Interviewer: The target is a DUF86 domain-containing protein from an unclassified member of the Betaproteobacteria, and the binder is a 64-residue minibinder. How does the starting design sit?
Target sequence: MVDRDVVLRKSEAIEHHTSRLRDKMPVQAAALEANESLLNDVCFDLLQAVQACIDLAVHACTHEALGVPSSPSTAFALLANHGVIEAPLADRLSRAAGLRNIIVHRYTDLAASKLADAINAGLTDLDDFAAALRARAGTRHAQ
Starting binder sequence: SSAFSSEERFWSFYLLKLYLTTIAKSRAKGGEEDLKFAKEVEDHVKENYSPEQIKEAEEELASQ

In silico complex, binder last:
Amino acid sequence: MVDRDVVLRKSEAIEHHTSRLRDKMPVQAAALEANESLLNDVCFDLLQAVQACIDLAVHACTHEALGVPSSPSTAFALLANHGVIEAPLADRLSRAAGLRNIIVHRYTDLAASKLADAINAGLTDLDDFAAALRARAGTRHAQ
Amino acid sequence: SSAFSSEERFWSFYLLKLYLTTIAKSRAKGGEEDLKFAKEVEDHVKENYSPEQIKEAEEELASQ
């Protein structure tokens, strides 16, 4: 069983950062190219949301005794195998986990058009993950 | 037909194009750190996407 306080805190972090990104949507590639402060804000919020998802997944694996995941992908897969999230969501989150490494390493080198497209398409999965873990931490599942 | 579902076609597909573009840019820079980083991103792509999905994204990037 997951720690309710950790789940609530990480879920709030996810939703805080996705809300900040939604307030900027639709993100325009030309704006990212022209405004380094905007690029930094967008990359920071995306990084924080993705990192909070990873942290929450690892916490849930440990607290549910599912094993110690060797990677973010393994963490999401373990949750799916135990019915915490659906497998398609786990696959999409595992794919998104690569954003963490790219943003930390080279966010100023990112192709602005590709980053804008990904952001404009992708925030629902992060919020859906937060909601799934919040539901599991409660006494009633939304199942 | 696409190797991506309609949901995957938005998020996962756009992410894959971003990763492949990042790999190409890092390789073009050609420094030792750039090549190491490109390898890390490539390993992530191969771990998380099928060969069919990768091929579809590469073809779209090539056609612009």

Designer: The binder's first helix carries most of the contact. Its W11, Y14, L15, L18 and Y19 lie against the target's A96, L99, L115 and A118, while its E7 and E8 pair with the target's R92 and R95. From the second helix, F37 covers the target's I102 and H105, and H44 hydrogen-bonds to the backbone of R95. Everything here, structures and rankings alike, comes from computer models; no experiment has tested any of it.

Interviewer: Start with T22->V on the first helix. What does T22 do?

Designer: T22 rests against the target's I102. The variant ranks better, so V22 joins the parent sequence. V22 keeps the I102 contact, and losing a hydroxyl beside a greasy neighbor probably helps.

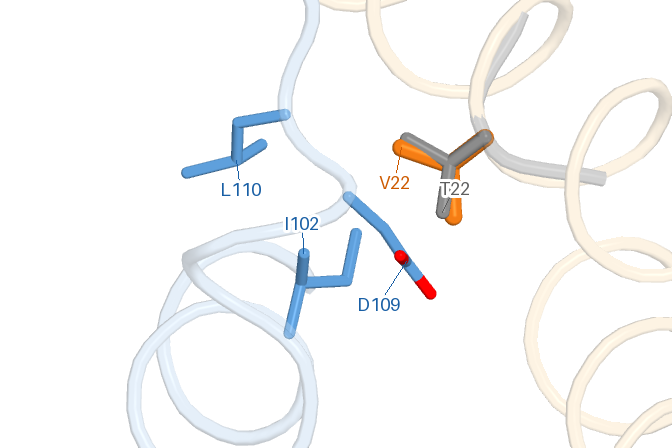
T22->V on the binder, old side chain gray and new one orange, with the target's I102, D109 and L110 in blue. Dashes in these pictures mark polar contacts in a single prediction; some don't hold up in repeat predictions, and the text doesn't count them.

Interviewer: Next, L15->K, T21->S and Y49->M together?

Designer: In the parent sequence, L15 packs against the target's A96 and L99, T21 against K114, and Y49, in a loop, against R95. This variant ranks far worse and is dropped. The model can't place it reliably, so there are no new contacts to read. A charged lysine in L15's nonpolar spot is a plausible cause, but the three swaps can't be separated.

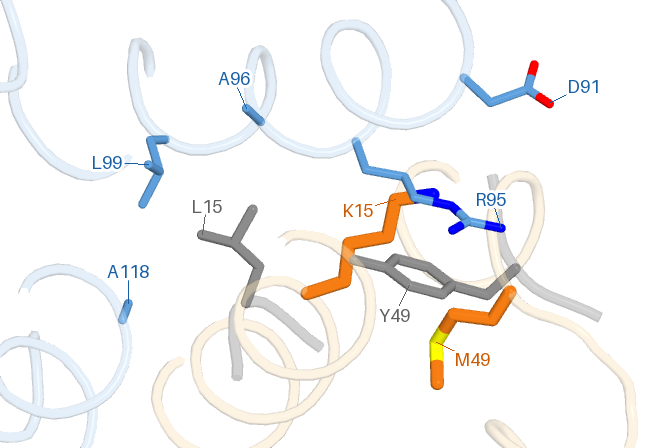
L15->K and Y49->M, laid onto the earlier pose, near the target's D91, R95, A96, L99 and A118.

Interviewer: And W11->N, K17->D and V41->S?

Designer: W11 covers the target's A96, A118 and L123 and hydrogen-bonds to the backbone of A118. K17 and V41 only graze K114 and I102. The variant ranks about level, so the parent sequence stays. N11 and S41 hold nothing steadily, but D17 forms a salt bridge with the target's K114, which may offset the lost packing.

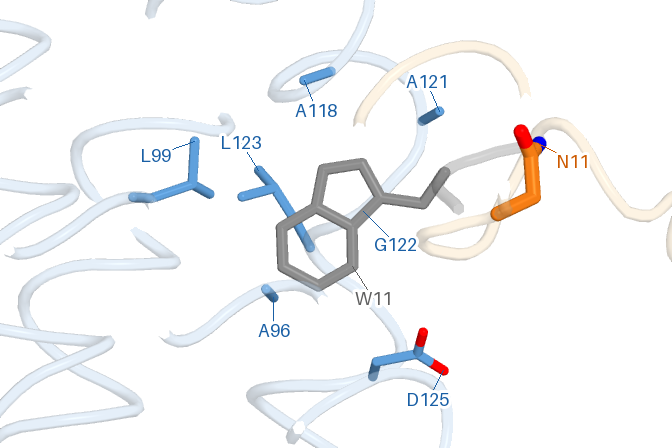
W11->N beside the target's A96, L99, A118, A121, G122, L123 and D125.

Interviewer: Then T21->W, F37->Y and H44->Y, which add aromatic side chains or change them?

Designer: T21 touches the target's K114, F37 packs on N101, I102 and H105, and H44 reaches R95 and G98. The result ranks far worse, and the parent sequence is kept. With no dependable pose, the cause stays open; the added bulk at 21 and 44 may not fit.

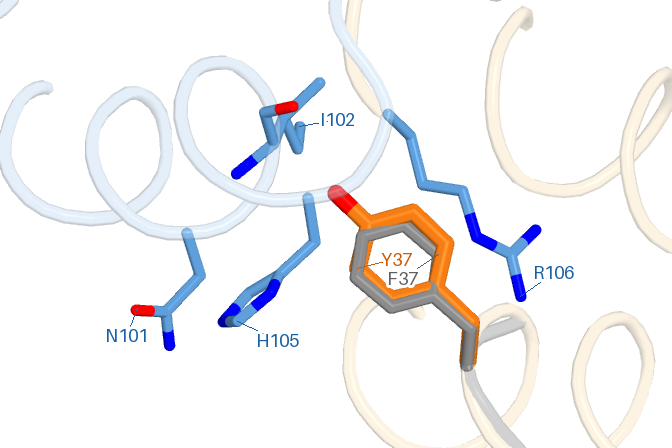
F37->Y, laid onto the earlier pose, near the target's N101, I102, H105 and R106.

Interviewer: What about V41->S, Y49->G and Q53->M?

Designer: Y49 packs on the target's R95, Q53 brushes the same arginine, and V41 skims I102. Again the variant ranks far worse, and none of it is kept. The model settles on no trustworthy pose. Glycine has no side chain to cover R95, which may matter, though the swaps came as a set.

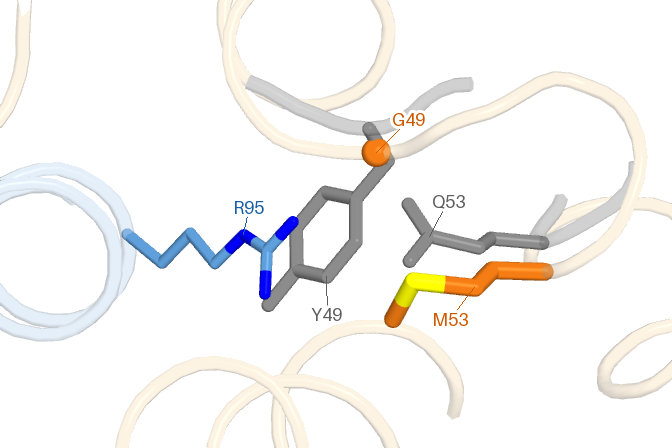
Y49->G and Q53->M, laid onto the earlier pose, near the target's R95.

Interviewer: A single swap now: K29->R, late in the first helix.

Designer: K29 has no steady partner in the parent sequence. The variant ranks about the same and isn't adopted. R29 does pack on the target's L110, while W11 shifts, gaining L99 and losing D125 and L126. The positive charge is unchanged, which fits so small an effect.

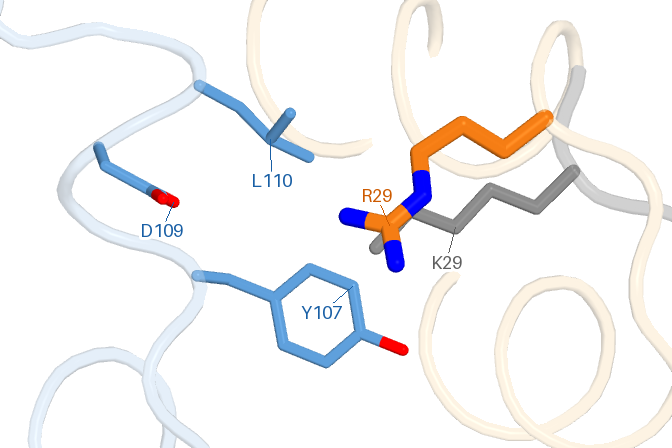
K29->R near the target's Y107, D109 and L110.

Interviewer: E47->K, Y49->K and Q53->M?

Designer: E47 grazes the target's S73, and Y49 and Q53 both sit by R95. This one ranks far worse, leaving the parent sequence as it was. The binder adopts a different pose, in which K49 merely skims the target's S70 and the other two new residues hold nothing. Lysine is likely a poor neighbor for R95, since both are positive.

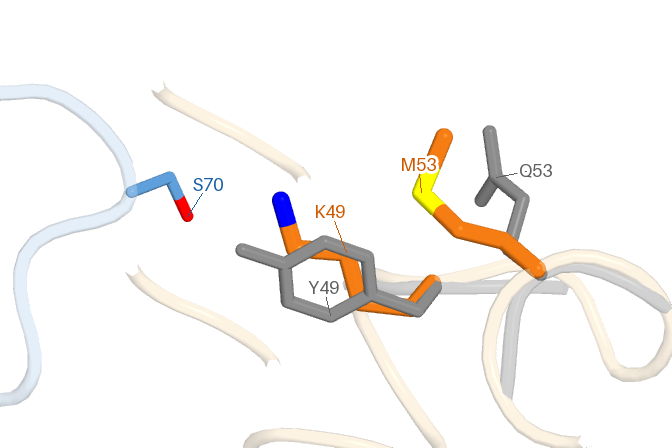
Y49->K and Q53->M in the new pose, with the old binder laid onto it, near the target's S70.

Interviewer: S12->V, L18->F and Y19->F?

Designer: S12 hydrogen-bonds to the target's R95, L18 packs on K114 and L115, and Y19 hydrogen-bonds to the backbone of R95 and L99. The variant ranks far worse and is set aside, with no reliable pose. V12 and F19 both lack the hydroxyl of the residue they replace, so those hydrogen bonds can't form, a likely contributor.

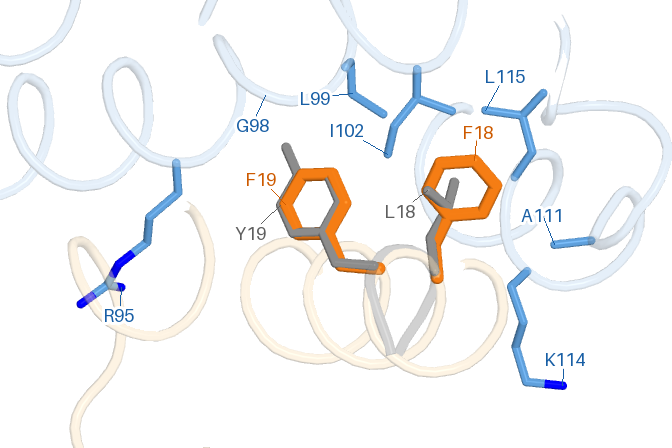
L18->F and Y19->F near the target's R95, G98, L99, I102, A111, K114 and L115.

Interviewer: R9->G, alone?

Designer: R9 touches nothing steadily. The variant ranks on a par with the parent sequence, which doesn't change. G9 is equally idle, though E7 gains a hydrogen bond to the target's R92 through its own backbone. A position that makes no contact probably has little to lose.

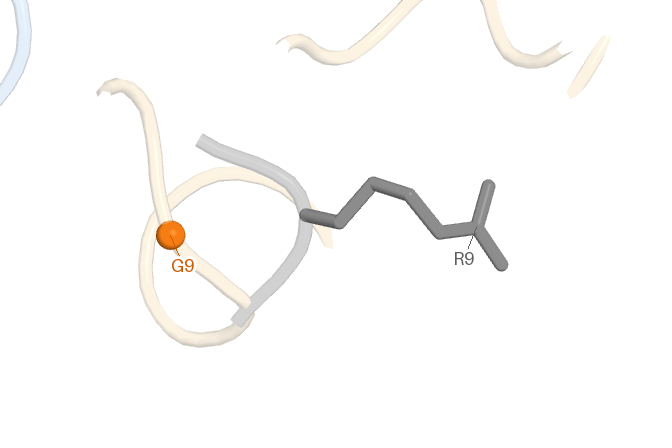
R9->G in the new pose, with the old binder laid onto it; no target residue is close enough to be drawn.

Interviewer: K17->Q, V41->Y and H44->N?

Designer: K17 and V41 have only marginal contacts, with the target's K114 and I102; H44 is the busy one, at R95 and G98. The variant ranks worse, so it goes no further. Q17 hydrogen-bonds to K114, and Y41 reaches G98, N101 and I102, yet N44 holds nothing steady. Losing H44's contacts may outweigh those gains.

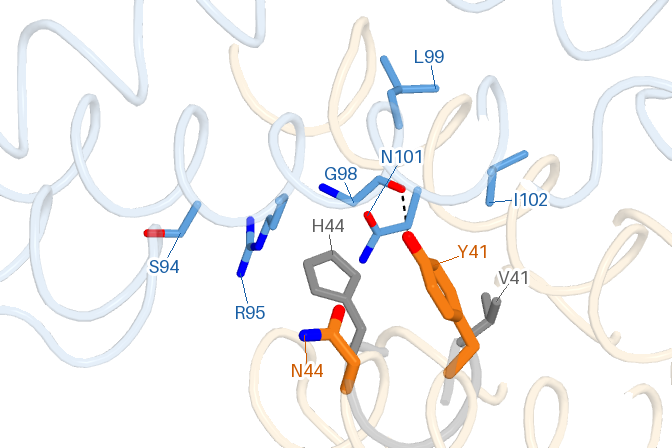
V41->Y and H44->N near the target's S94, R95, G98, L99, N101 and I102.

Interviewer: Y49->E puts a negative charge beside R95. Alone?

Designer: Alone, in place of a tyrosine that packs on that arginine. It ranks far worse, and Y49 stays. E49 does form a salt bridge with the target's R95, but the binder's E8 loses its own. The two acids may compete for one arginine, though the contacts don't account for so large a drop.

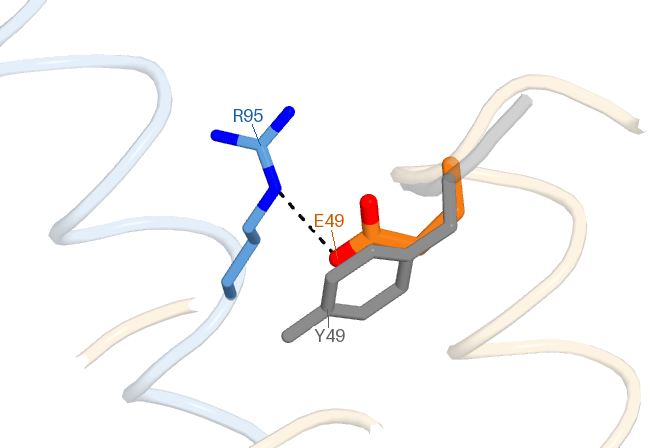
Y49->E beside the target's R95.

Interviewer: Y14->W, E47->L and L61->R?

Designer: Y14 packs on the target's D117, A118 and A121, while E47 and L61 lightly meet S73 and K114. This variant ranks far worse and isn't carried on. No pose is dependable. R61 would bring a positive charge toward K114, one possible fault among three swaps.

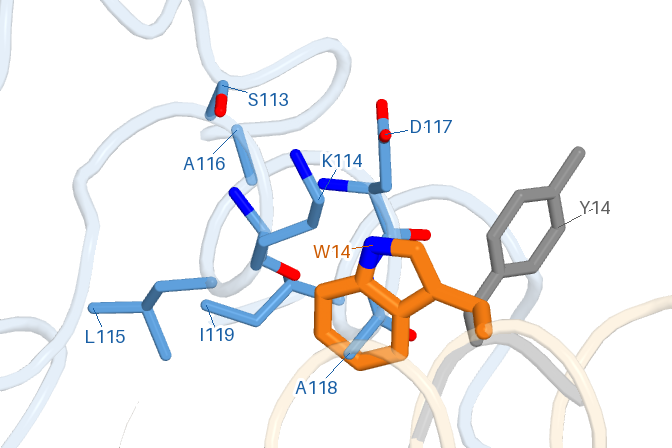
Y14->W, laid onto the earlier pose, near the target's S113, K114, L115, A116, D117, A118 and I119.

Interviewer: F37->K, by itself?

Designer: F37 packs on the target's N101, I102 and H105. The swap ranks far worse, so F37 remains. The pose is no longer reliable, and with a single swap the effect belongs to this position. Lysine likely gives up the aromatic, nonpolar surface that suits I102.

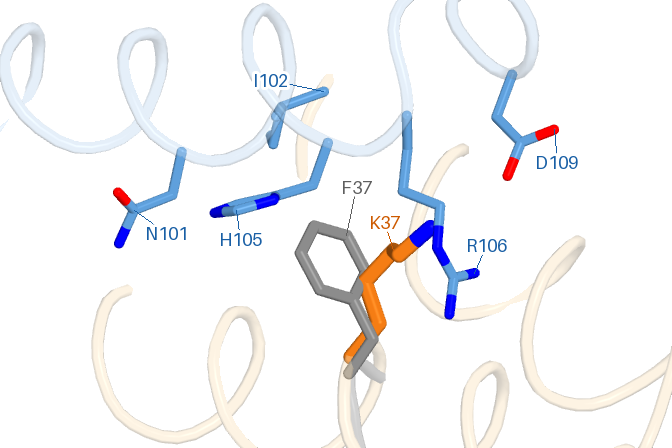
F37->K, laid onto the earlier pose, near the target's N101, I102, H105, R106 and D109.

Interviewer: W11->F, N48->H and Q64->E?

Designer: W11 has its broad contacts around the target's A118, N48 meets S94 and R95, and Q64 has no steady partner. The variant ranks better, and all three swaps enter the parent sequence. F11 keeps A118 and L123, H48 hydrogen-bonds to S73, and E64 forms a salt bridge with K114. That new charge pair may help, but no swap is isolated.

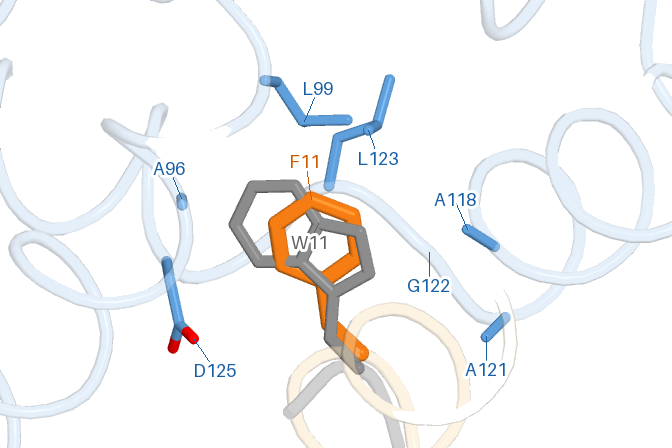
W11->F near the target's A96, L99, A118, A121, G122, L123 and D125.

Interviewer: L18->Q, Y19->K and E33->R?

Designer: L18 packs on the target's K114 and L115, Y19 hydrogen-bonds to the backbone of R95 and L99, and E33 lies near Y107. The variant ranks far worse; the parent sequence holds. No firm pose emerges. Two added positive charges near a site already rich in arginine and lysine are a likely problem.

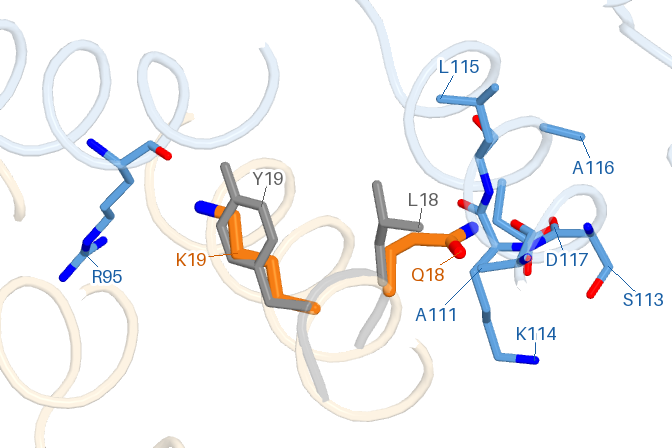
L18->Q and Y19->K, laid onto the earlier pose, near the target's R95, A111, S113, K114, L115, A116 and D117.

Interviewer: And F10->Y, Y14->A and Q53->E?

Designer: F10 skims the target's A121, Y14 packs on D117, A118 and A121, and Q53 hydrogen-bonds to R95. The variant ranks better, and its three swaps are adopted. Y10 still only skims A121, A14 keeps just A118, and E53 forms a salt bridge with R95, while E7 loses its own with R92. The new charge pair may contribute, but the swaps aren't separated.

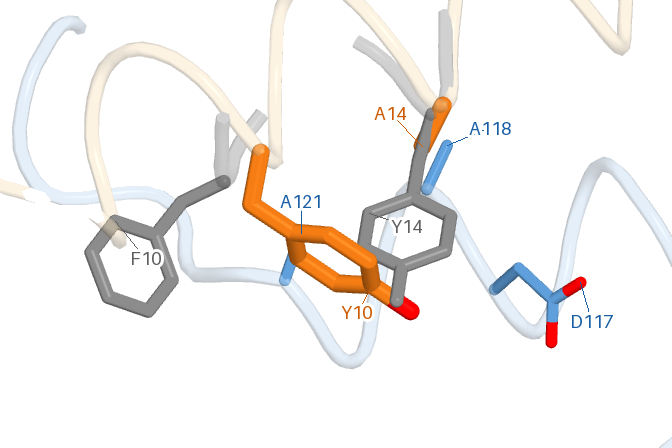
F10->Y and Y14->A near the target's D117, A118 and A121.

Interviewer: So which sequence is best overall?

Designer: The last one, with F10->Y, W11->F, Y14->A, T22->V, N48->H, Q53->E and Q64->E. It ranks far better than the starting design, and its modelled interface is confident.
Final binder sequence: SSAFSSEERYFSFALLKLYLTVIAKSRAKGGEEDLKFAKEVEDHVKEHYSPEEIKEAEEELASE

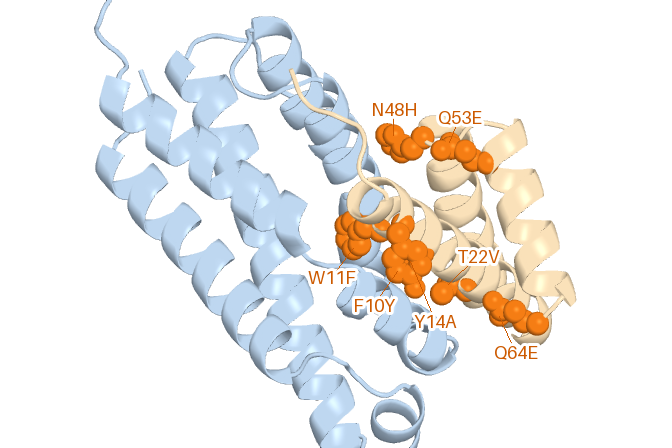
The whole final complex, target pale blue and binder pale orange, with the side chains that differ from the start as orange spheres.

Interviewer: What does this target want from a binder?

Designer: The predictions favor a nonpolar first helix: L15 on the target's A96 and L99, L18 on K114 and L115, V22 on I102. Y19 adds hydrogen bonds to the target's backbone. Every variant that changes L15, L18 or Y19 ranks far worse, though always in company. F37 should stay a phenylalanine: lysine fails there alone, and tyrosine fails within a set. Y49 looks just as demanding, since glutamate fails alone and methionine, glycine and lysine fail in sets. H44 also seems worth keeping.

Acids suit the edge, where E53 meets the target's R95 and E64 meets K114, but Y49->E shows that a salt bridge alone doesn't guarantee a better rank. Avoid adding positive charge near those residues. Positions 9 and 29 tolerate change, and 11 and 14 seem to accept smaller side chains, although those swaps were never tried alone.